Fitting a nanobody to a HicB-like antitoxin

An exposed stretch of β-sheet poses a mixed chemical problem: a binder must cover nonpolar surface without leaving nearby polar groups short of partners. On this target, a HicB-like antitoxin domain protein from Betaproteobacteria, the strands carry glycines, an alanine, a phenylalanine and a histidine, bordered by acidic loops and a helix.

Target sequence: MEFALAIHKDPDSCYGVTVPNVPGVFSAGDTIDEAIHNAREAIFFHIESIIEDGEEVEIRSTSIEELIVDPDFAGAIWAYVEVDLSKLDSRPERINISLPRFVLHKIDSYVEARHETRSGFLARVALEAIANG

Starting nanobody: EVQLLESGGGEVQPGGSLRLSCAASGFTGKPFFSSWYRQAPGKQREWVSVILTDSFTQYAESVKGRFTISRDNAKNTLYLQMSSLRAEDTAVYYCTSFVSEKKKSGGYQRYWGQGTLVTVKP

Folding the sequences together gives this model.
């Protein structure tokens, strides 16, 4: 998915980046290349965080022609960045796994007490382990 | 140890003014940018303002024309000048700073303050 970036710099500052179509996303860098790289990462993690919280992602569709004349972005250097959001596909994939029976019994007892599903539990704890890794 | 400490919150009448401060310490480099967020009771935290460069700032639509963000780089202090305050501005206000050299999973390290309460009495 492509996102427009508004890039700003004062003589004594880093490059600051806003993402006009994704409210609340910002990045920066000491070079334009670094600022764009950091913007790609900032957009990805912003969208990932909203999806993980179970919320709807707001992505605006304001055209570049409207953005370049918007006084809020006066003086910006404009770039596009491609962000690969395919890793954030939340559609379930059916898989076959094998677990020791005693482990599966423990999982099933745990999730029943908390009104979770087996698959929901496994996904949650896997993500926690990867984040703490 | 990196610390962000907000101050300047309090009670104010509608139409009044407050100046919030966020003192930063313990950074090994300059922050790339700083911003203010707020959280009203029972609501999600929302973005208020950002300073990306000393000459480039942005504001949430709900505060445009009433709030001014600024920064004193020599004192490592971020400010939010709030004026024409309304009851809906009642919230805990948080400052944040981003530093790219302390990256974790996102190519940047984000630090949050503990917050300062602003109450606009009806």
């Amino acid at each position: 998915m492509e996102f427009a970036l508004a890039i700003h710099k004062d003589p004594d500052s880093c490059y600051g980046v806003t993402v006009p179509n994704v409210p609340g996303v910002f990045s920066a860098g000491d070079t334009i290349d670094e600022a764009i790289h950091n913007a790609r990462e900032a957009i990805f993690f912003h969208i990932e965080s909203i999806i993980e919280d179970g919320e709807e992602v707001e992505i605006r569709s304001t055209s570049i022609e409207e953005l370049i004349v918007d006084p809020d972005f006066a003086g910006a250097i404009w770039a596009y960045v491609e962000v690969d959001l395919s890793k954030l596909d939340s559609r379930p994939e059916r898989i076959n796994i094998s677990l020791p029976r005693f482990v599966l019994h423990k999982i099933d007892s745990y999730v029943e007490a908390r009104h979770e599903t087996r698959s929901g539990f496994l996904a949650r704890v896997a993500l926690e382990a990867i984040a703490n890794g | 140890e990196v610390q962000l400490l907000e101050s300047g919150g309090g009670e104010v009448q509608p139409g009044g003014s407050l100046r919030l401060s966020c003192a930063a310490s313990g950074f090994t480099g300059k922050p790339f940018f700083s911003s203010w967020y707020r959280q009203a009771p029972g609501k999600q935290r929302e973005w208020v303002s950002v300073i990306l460069t000393d000459s480039f700032t942005q504001y949430a639509e709900s505060v445009k024309g009433r709030f001014t963000i600024s920064r004193d780089n020599a004192k490592n202090t971020l400010y939010l000048q709030m004026s024409s305050l309304r009851a809906e501005d009642t919230a805990v206000y948080y400052c944040t700073s981003f530093v790219s050299e302390k990256k974790k999973s996102g190519g940047y390290q984000r630090y949050w303050g503990q917050g300062t309460l602003v109450t606009v009495k009806p």

Every structure, gain and loss described here is a computed estimate, not a measurement. Each design makes replacements in the binder that is the running best, initially the starting nanobody.

1. Phe56→Gly with Ser105→Gly is predicted to be strongly deleterious. In the binder's CDR2 loop, Phe56 rests against target His8, Thr18 and Phe73, while Ser105 in CDR3 has no lasting contact. The new design cannot be placed reliably on the target, plausibly because glycine leaves that patch uncovered.

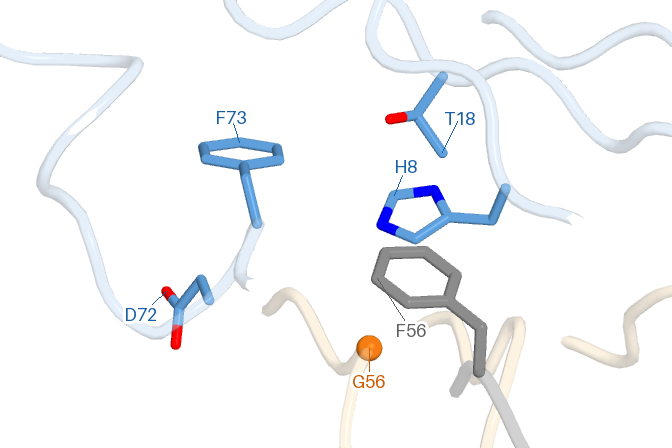
Phe56→Gly, with the old side chain in gray, the new residue in orange, and target His8, Thr18, Asp72 and Phe73 in blue. Throughout, dashed lines are the polar contacts of just the one model drawn; the description keeps to bonds found in a majority of the models.

2. Asp54→Asn with Phe56→Gln is expected to hurt. Binder Asp54 hydrogen-bonds to target Asp10 through its backbone, which asparagine could also do. Trading the ring at 56 for a polar amide seems the likelier cause, although no dependable binding geometry emerges to confirm it.

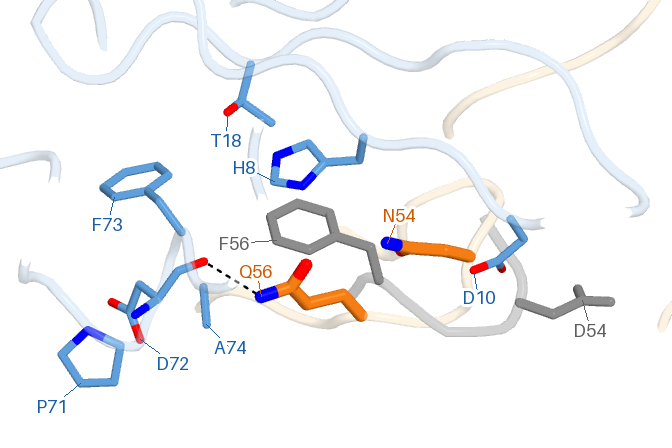
Asp54→Asn and Phe56→Gln near target His8, Asp10, Thr18 and Phe73.

3. For Leu52→Asn with Ser105→Met, the predicted effect is strongly negative. Leu52 in CDR2 covers target Gly16, Val17, Thr18 and Phe26, whereas Ser105 has no regular partner. The model finds no convincing complex, perhaps because asparagine would shed water there without gaining hydrogen bonds in return.

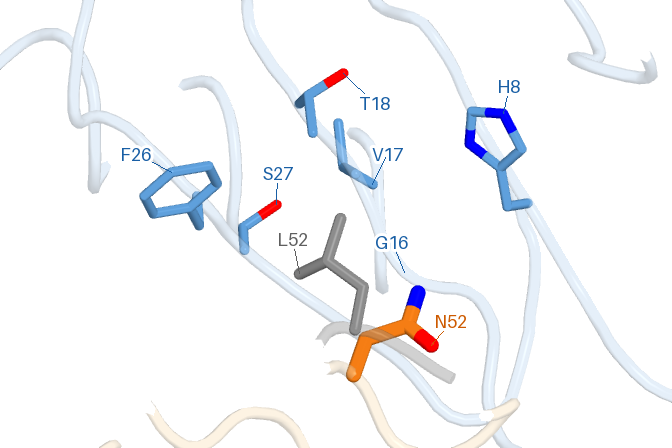
Leu52→Asn, laid onto the earlier design's pose, beside target Gly16, Val17, Thr18 and Phe26.

4. Leu52→Phe with Asp54→Gly is predicted to be beneficial, and this becomes the running best. Phe52 keeps target Gly16 and Phe26 and exchanges Val17 and Thr18 for His8, while Gly54 retains the backbone bond to target Asp10. Binder Thr53 and Ser55 lose their hydrogen bonds to Asp10, but framework Tyr37 gains one to the backbone of target Gly24. A ring may suit the aromatic neighbours of position 52.

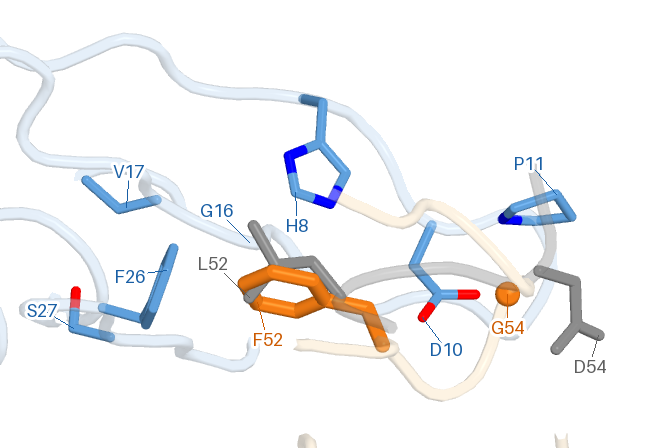
Leu52→Phe and Asp54→Gly with target His8, Asp10, Gly16 and Phe26.

5. Ser100→Lys is expected to help and is carried forward. The CDR3 serine has no stable contact, whereas the longer, positive lysine forms a salt bridge with target Asp30, a likely source of the gain. Binder Gln58 also acquires a hydrogen bond to target Thr18, and binder Phe98 meets target Ala28.

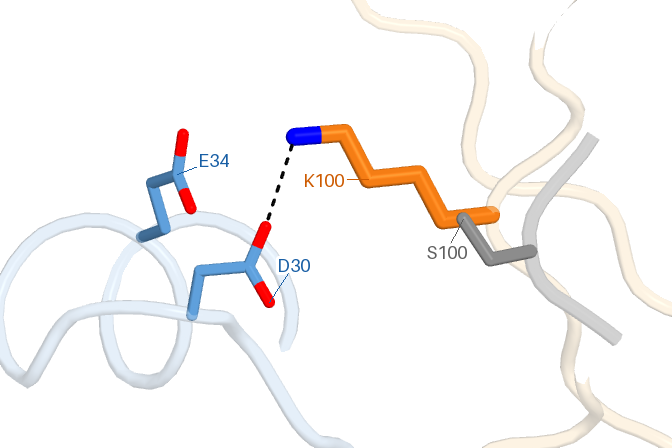
Ser100→Lys near target Asp30 and Glu34.

6. With Val50→Tyr and Phe56→Leu, the design is much less likely to bind, by the model. In the running best, Val50 in CDR2 touches target Phe26, and Phe56 touches target His8. No trustworthy pose remains afterwards. Tyrosine may be too bulky for valine's place, though this pair cannot separate the two effects.

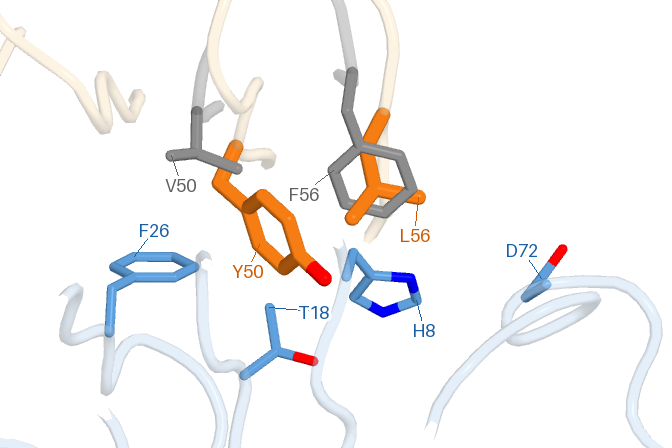
Val50→Tyr and Phe56→Leu beside target His8, Thr18 and Phe26.

7. Phe98→Leu is predicted to be deleterious. The CDR3 ring lies against target Ala28 and Asn38, and leucine holds neither, suggesting that it lacks the reach or flat face needed. Binder Phe33 also loses target Ala28, while binder Gln58 shifts from target Thr18 to Asp72 and Phe73.

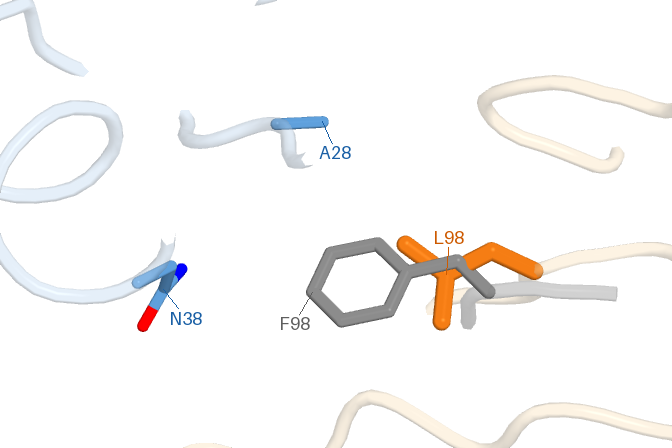
Phe98→Leu with target Ala28 and Asn38.

8. Phe33→Met with Phe56→Tyr is expected to hurt badly. Phe33 in CDR1 spans target Phe26, Ser27 and Ala28, but methionine keeps only Phe26. Tyr56 stays against target His8 and adds hydrogen bonds to it and to the backbone of target Asp72. Poorer coverage of the strand may outweigh those bonds.

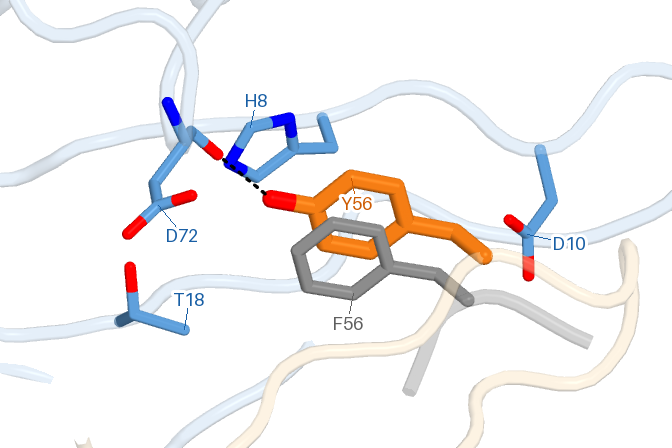
Phe56→Tyr near target His8, Asp10, Thr18 and Asp72.

9. The predicted effect of Phe52→Leu is negative. Leucine recovers target Val17 and Thr18 but gives up His8, and binder Ser55 again bonds to target Asp10. Because Gly54 stays, this reversal isolates position 52 and indicates that phenylalanine contributes in its own right.

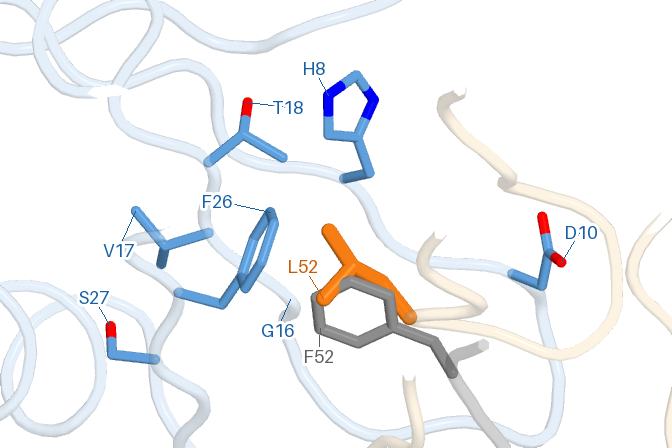
Phe52→Leu beside target His8, Gly16, Val17, Thr18 and Phe26.

10. Pro31→Gly with Phe56→Leu is more likely to bind, by the model, and becomes the running best. Leucine preserves the contact with target His8, and position 31 has no steady partner before or after. Binder Lys30 gains a hydrogen bond to the backbone of target Asp12, and binder Phe32 and Thr53 reach target Asp30 and Asp10, respectively. Binder Lys64 loses its salt bridge to target Asp72. Glycine may let CDR1 settle closer, but neither replacement is tested alone. Leucine's acceptance here points to Tyr50 as the problem in design 6.

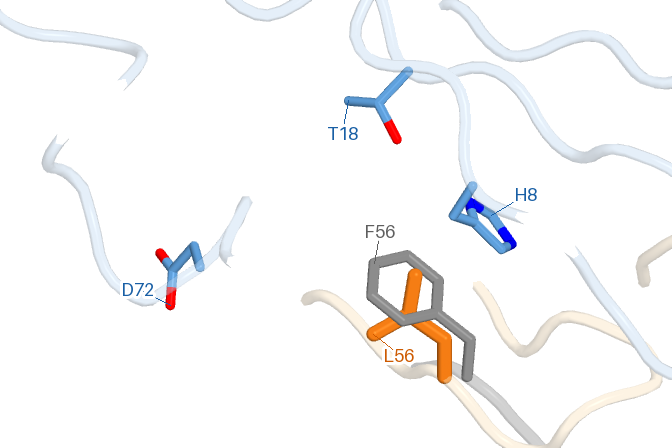
Phe56→Leu with target His8, Thr18 and Asp72.

11. Gly54→Glu with Phe98→Val is predicted to be highly deleterious. Gly54 grazes target Asp10 and Pro11, and Phe98 meets target Ala28 and Asn38; neither new residue keeps a stable contact. Valine is probably too short, and glutamate may be repelled by Asp10.

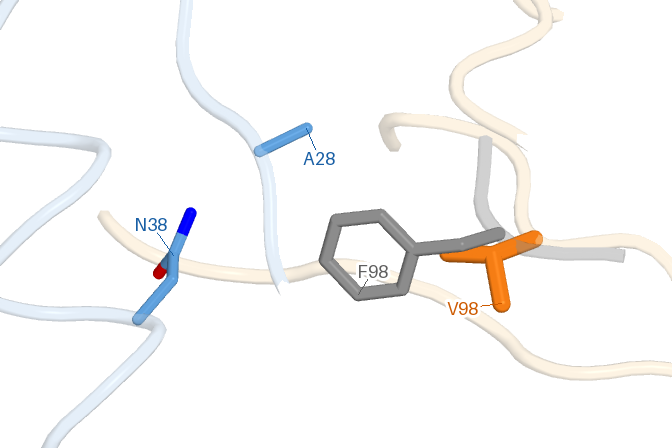
Phe98→Val near target Ala28 and Asn38.

12. Phe32→Ala with Phe33→Ile has a large negative predicted effect. Together these CDR1 rings cover target Cys14 and the stretch from Phe26 to Asp30. Without them the binder's placement is uncertain, consistent with small target residues needing broad side chains to lie across them.

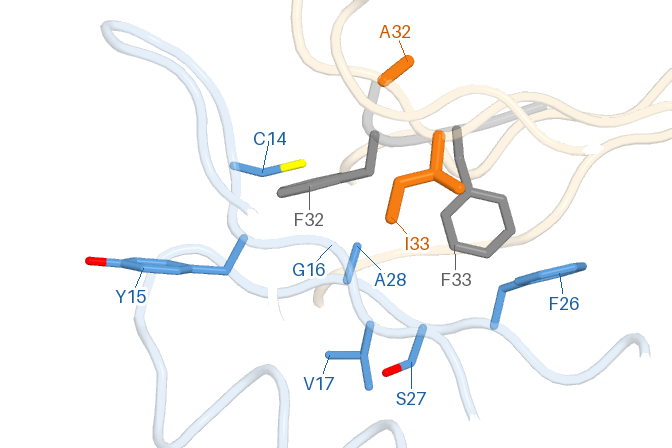
Phe32→Ala and Phe33→Ile beside target Cys14, Phe26, Ser27 and Ala28.

13. Phe33→Ile with Leu56→Tyr is expected to hurt considerably. Isoleucine keeps target Phe26 and Ala28 but swaps Ser27 for Gly16. Tyr56 retains target His8 and bonds to the Asp72 backbone. Binder Lys30 loses its links to target Asp12 and Asp30, and binder Phe32 leaves target Cys14, so CDR1 may be displaced by either replacement.

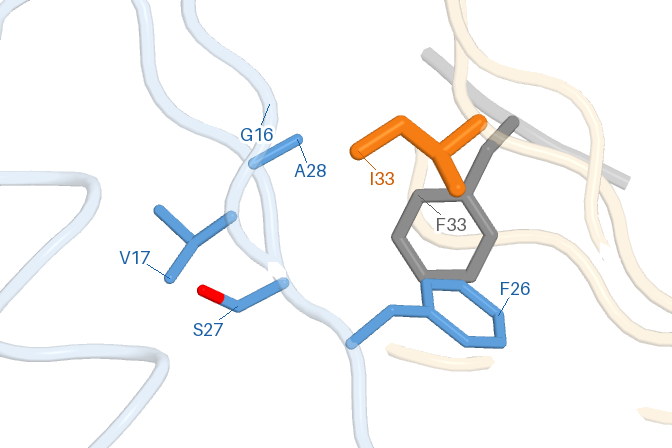
Phe33→Ile with target Gly16, Phe26, Ser27 and Ala28.

14. Thr53→Ile with Phe98→Asn makes binding far less likely, by the model. Ile53 adds target Cys14 to the existing Asp10 contact, but Asn98 lets go of target Ala28 and Asn38, and binder Tyr108 loses target Gly29. The missing ring probably contributes, though isoleucine may share the blame.

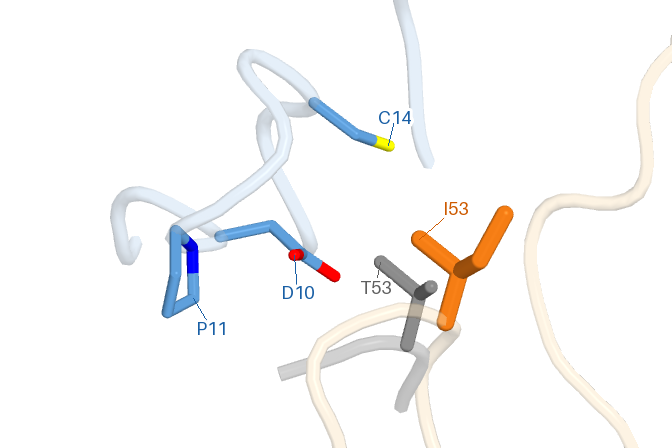
Thr53→Ile near target Asp10, Pro11 and Cys14.

15. Tyr108→Asn is predicted to be severely deleterious. This CDR3 tyrosine lies against target Gly29, Glu34 and Asn38 and hydrogen-bonds to Glu34 and the Asp30 backbone. Asparagine offers only a bond to Asn38. The junction of strand and helix appears to reward a large ring with a polar tip.

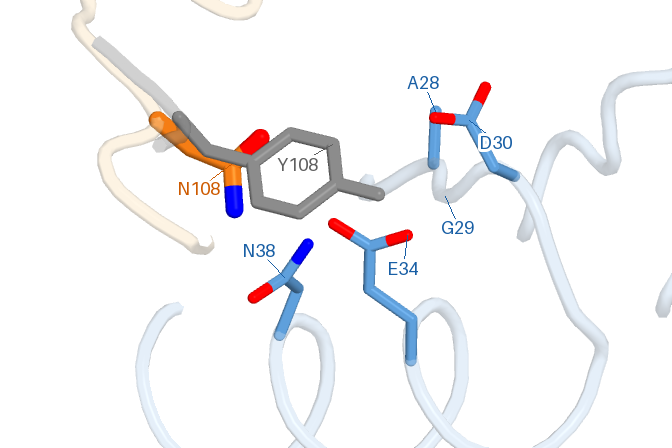
Tyr108→Asn beside target Gly29, Asp30, Glu34 and Asn38.

16. For Phe32→Ala with Gly54→Ser, the predicted effect is negative. Serine sits more firmly against target Asp10 than glycine does. However, where Phe32 covers target Cys14, Ala28, Gly29 and Asp30, alanine merely brushes the first two. That lost coverage is the more plausible cost.

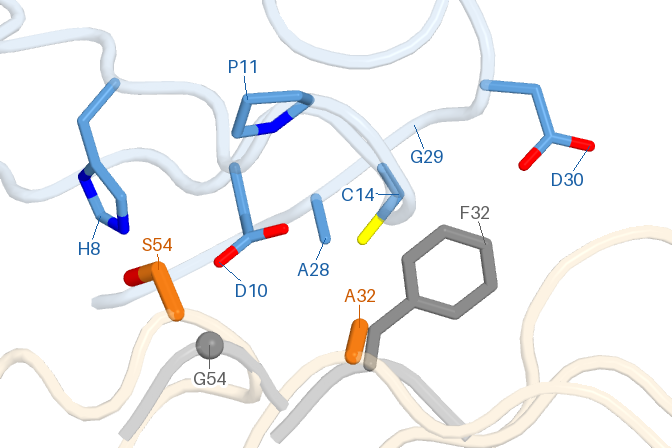
Phe32→Ala and Gly54→Ser with target Asp10, Cys14, Ala28, Gly29 and Asp30.

17. Phe98→Leu, now alongside Gly31 and Leu56, is expected to hurt greatly. Leucine loses target Asn38 and only skims Ala28. Binder Lys30, Phe32 and Phe52 also lose contacts with target Asp12, Asp30 and His8, respectively. Despite some gains elsewhere, this suggests that Phe98 helps seat the other loops.

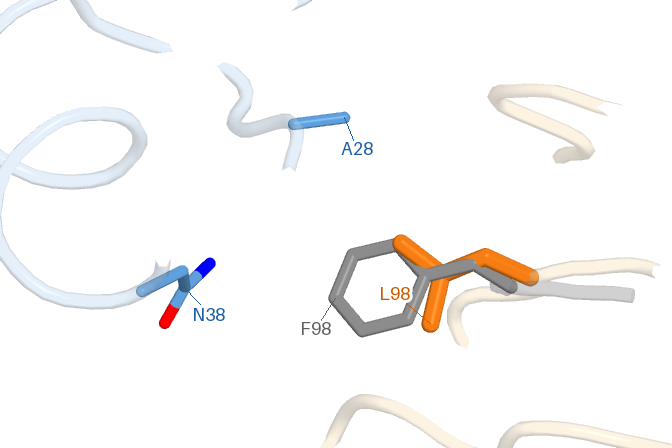
Phe98→Leu beside target Ala28 and Asn38.

The overall best is design 10, which carries Pro31→Gly, Leu52→Phe, Asp54→Gly, Phe56→Leu and Ser100→Lys. By the model, it is far more likely to bind than the starting nanobody, and its interface is predicted with confidence.

Final sequence: EVQLLESGGGEVQPGGSLRLSCAASGFTGKGFFSSWYRQAPGKQREWVSVIFTGSLTQYAESVKGRFTISRDNAKNTLYLQMSSLRAEDTAVYYCTSFVKEKKKSGGYQRYWGQGTLVTVKP

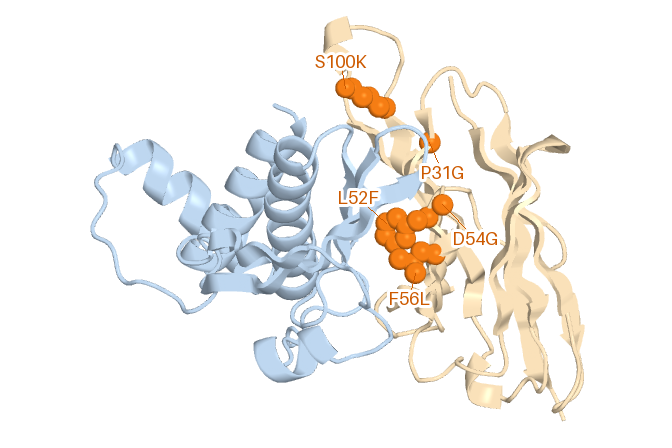
The whole final complex, with the target in pale blue, the binder in pale orange and side chains that differ from the start as orange spheres.

Against this target, the predictions favor aromatic side chains spread across the strands. Binder Phe32 and Phe33 cover the target from Phe26 to Asp30, binder Phe52 joins target His8, Gly16 and Phe26, and binder Phe98 and Tyr108 extend to the target helix at Asn38. At the acidic rim they favor positive charge, with binder Lys30 and Lys100 both pairing with target Asp30. Binder position 56 accommodates a nonpolar leucine or phenylalanine, and glycines at 31 and 54 accompany gains without being shown to cause them.

The predictions argue most directly against giving up the rings at binder positions 52, 98 and 108. Paired replacements also warn against losing the rings at 32 and 33, and against a bulky residue at 50, glutamate at 54, or glycine or glutamine at 56. In these models, a new hydrogen bond does not make up for a lost ring over the target's central strand.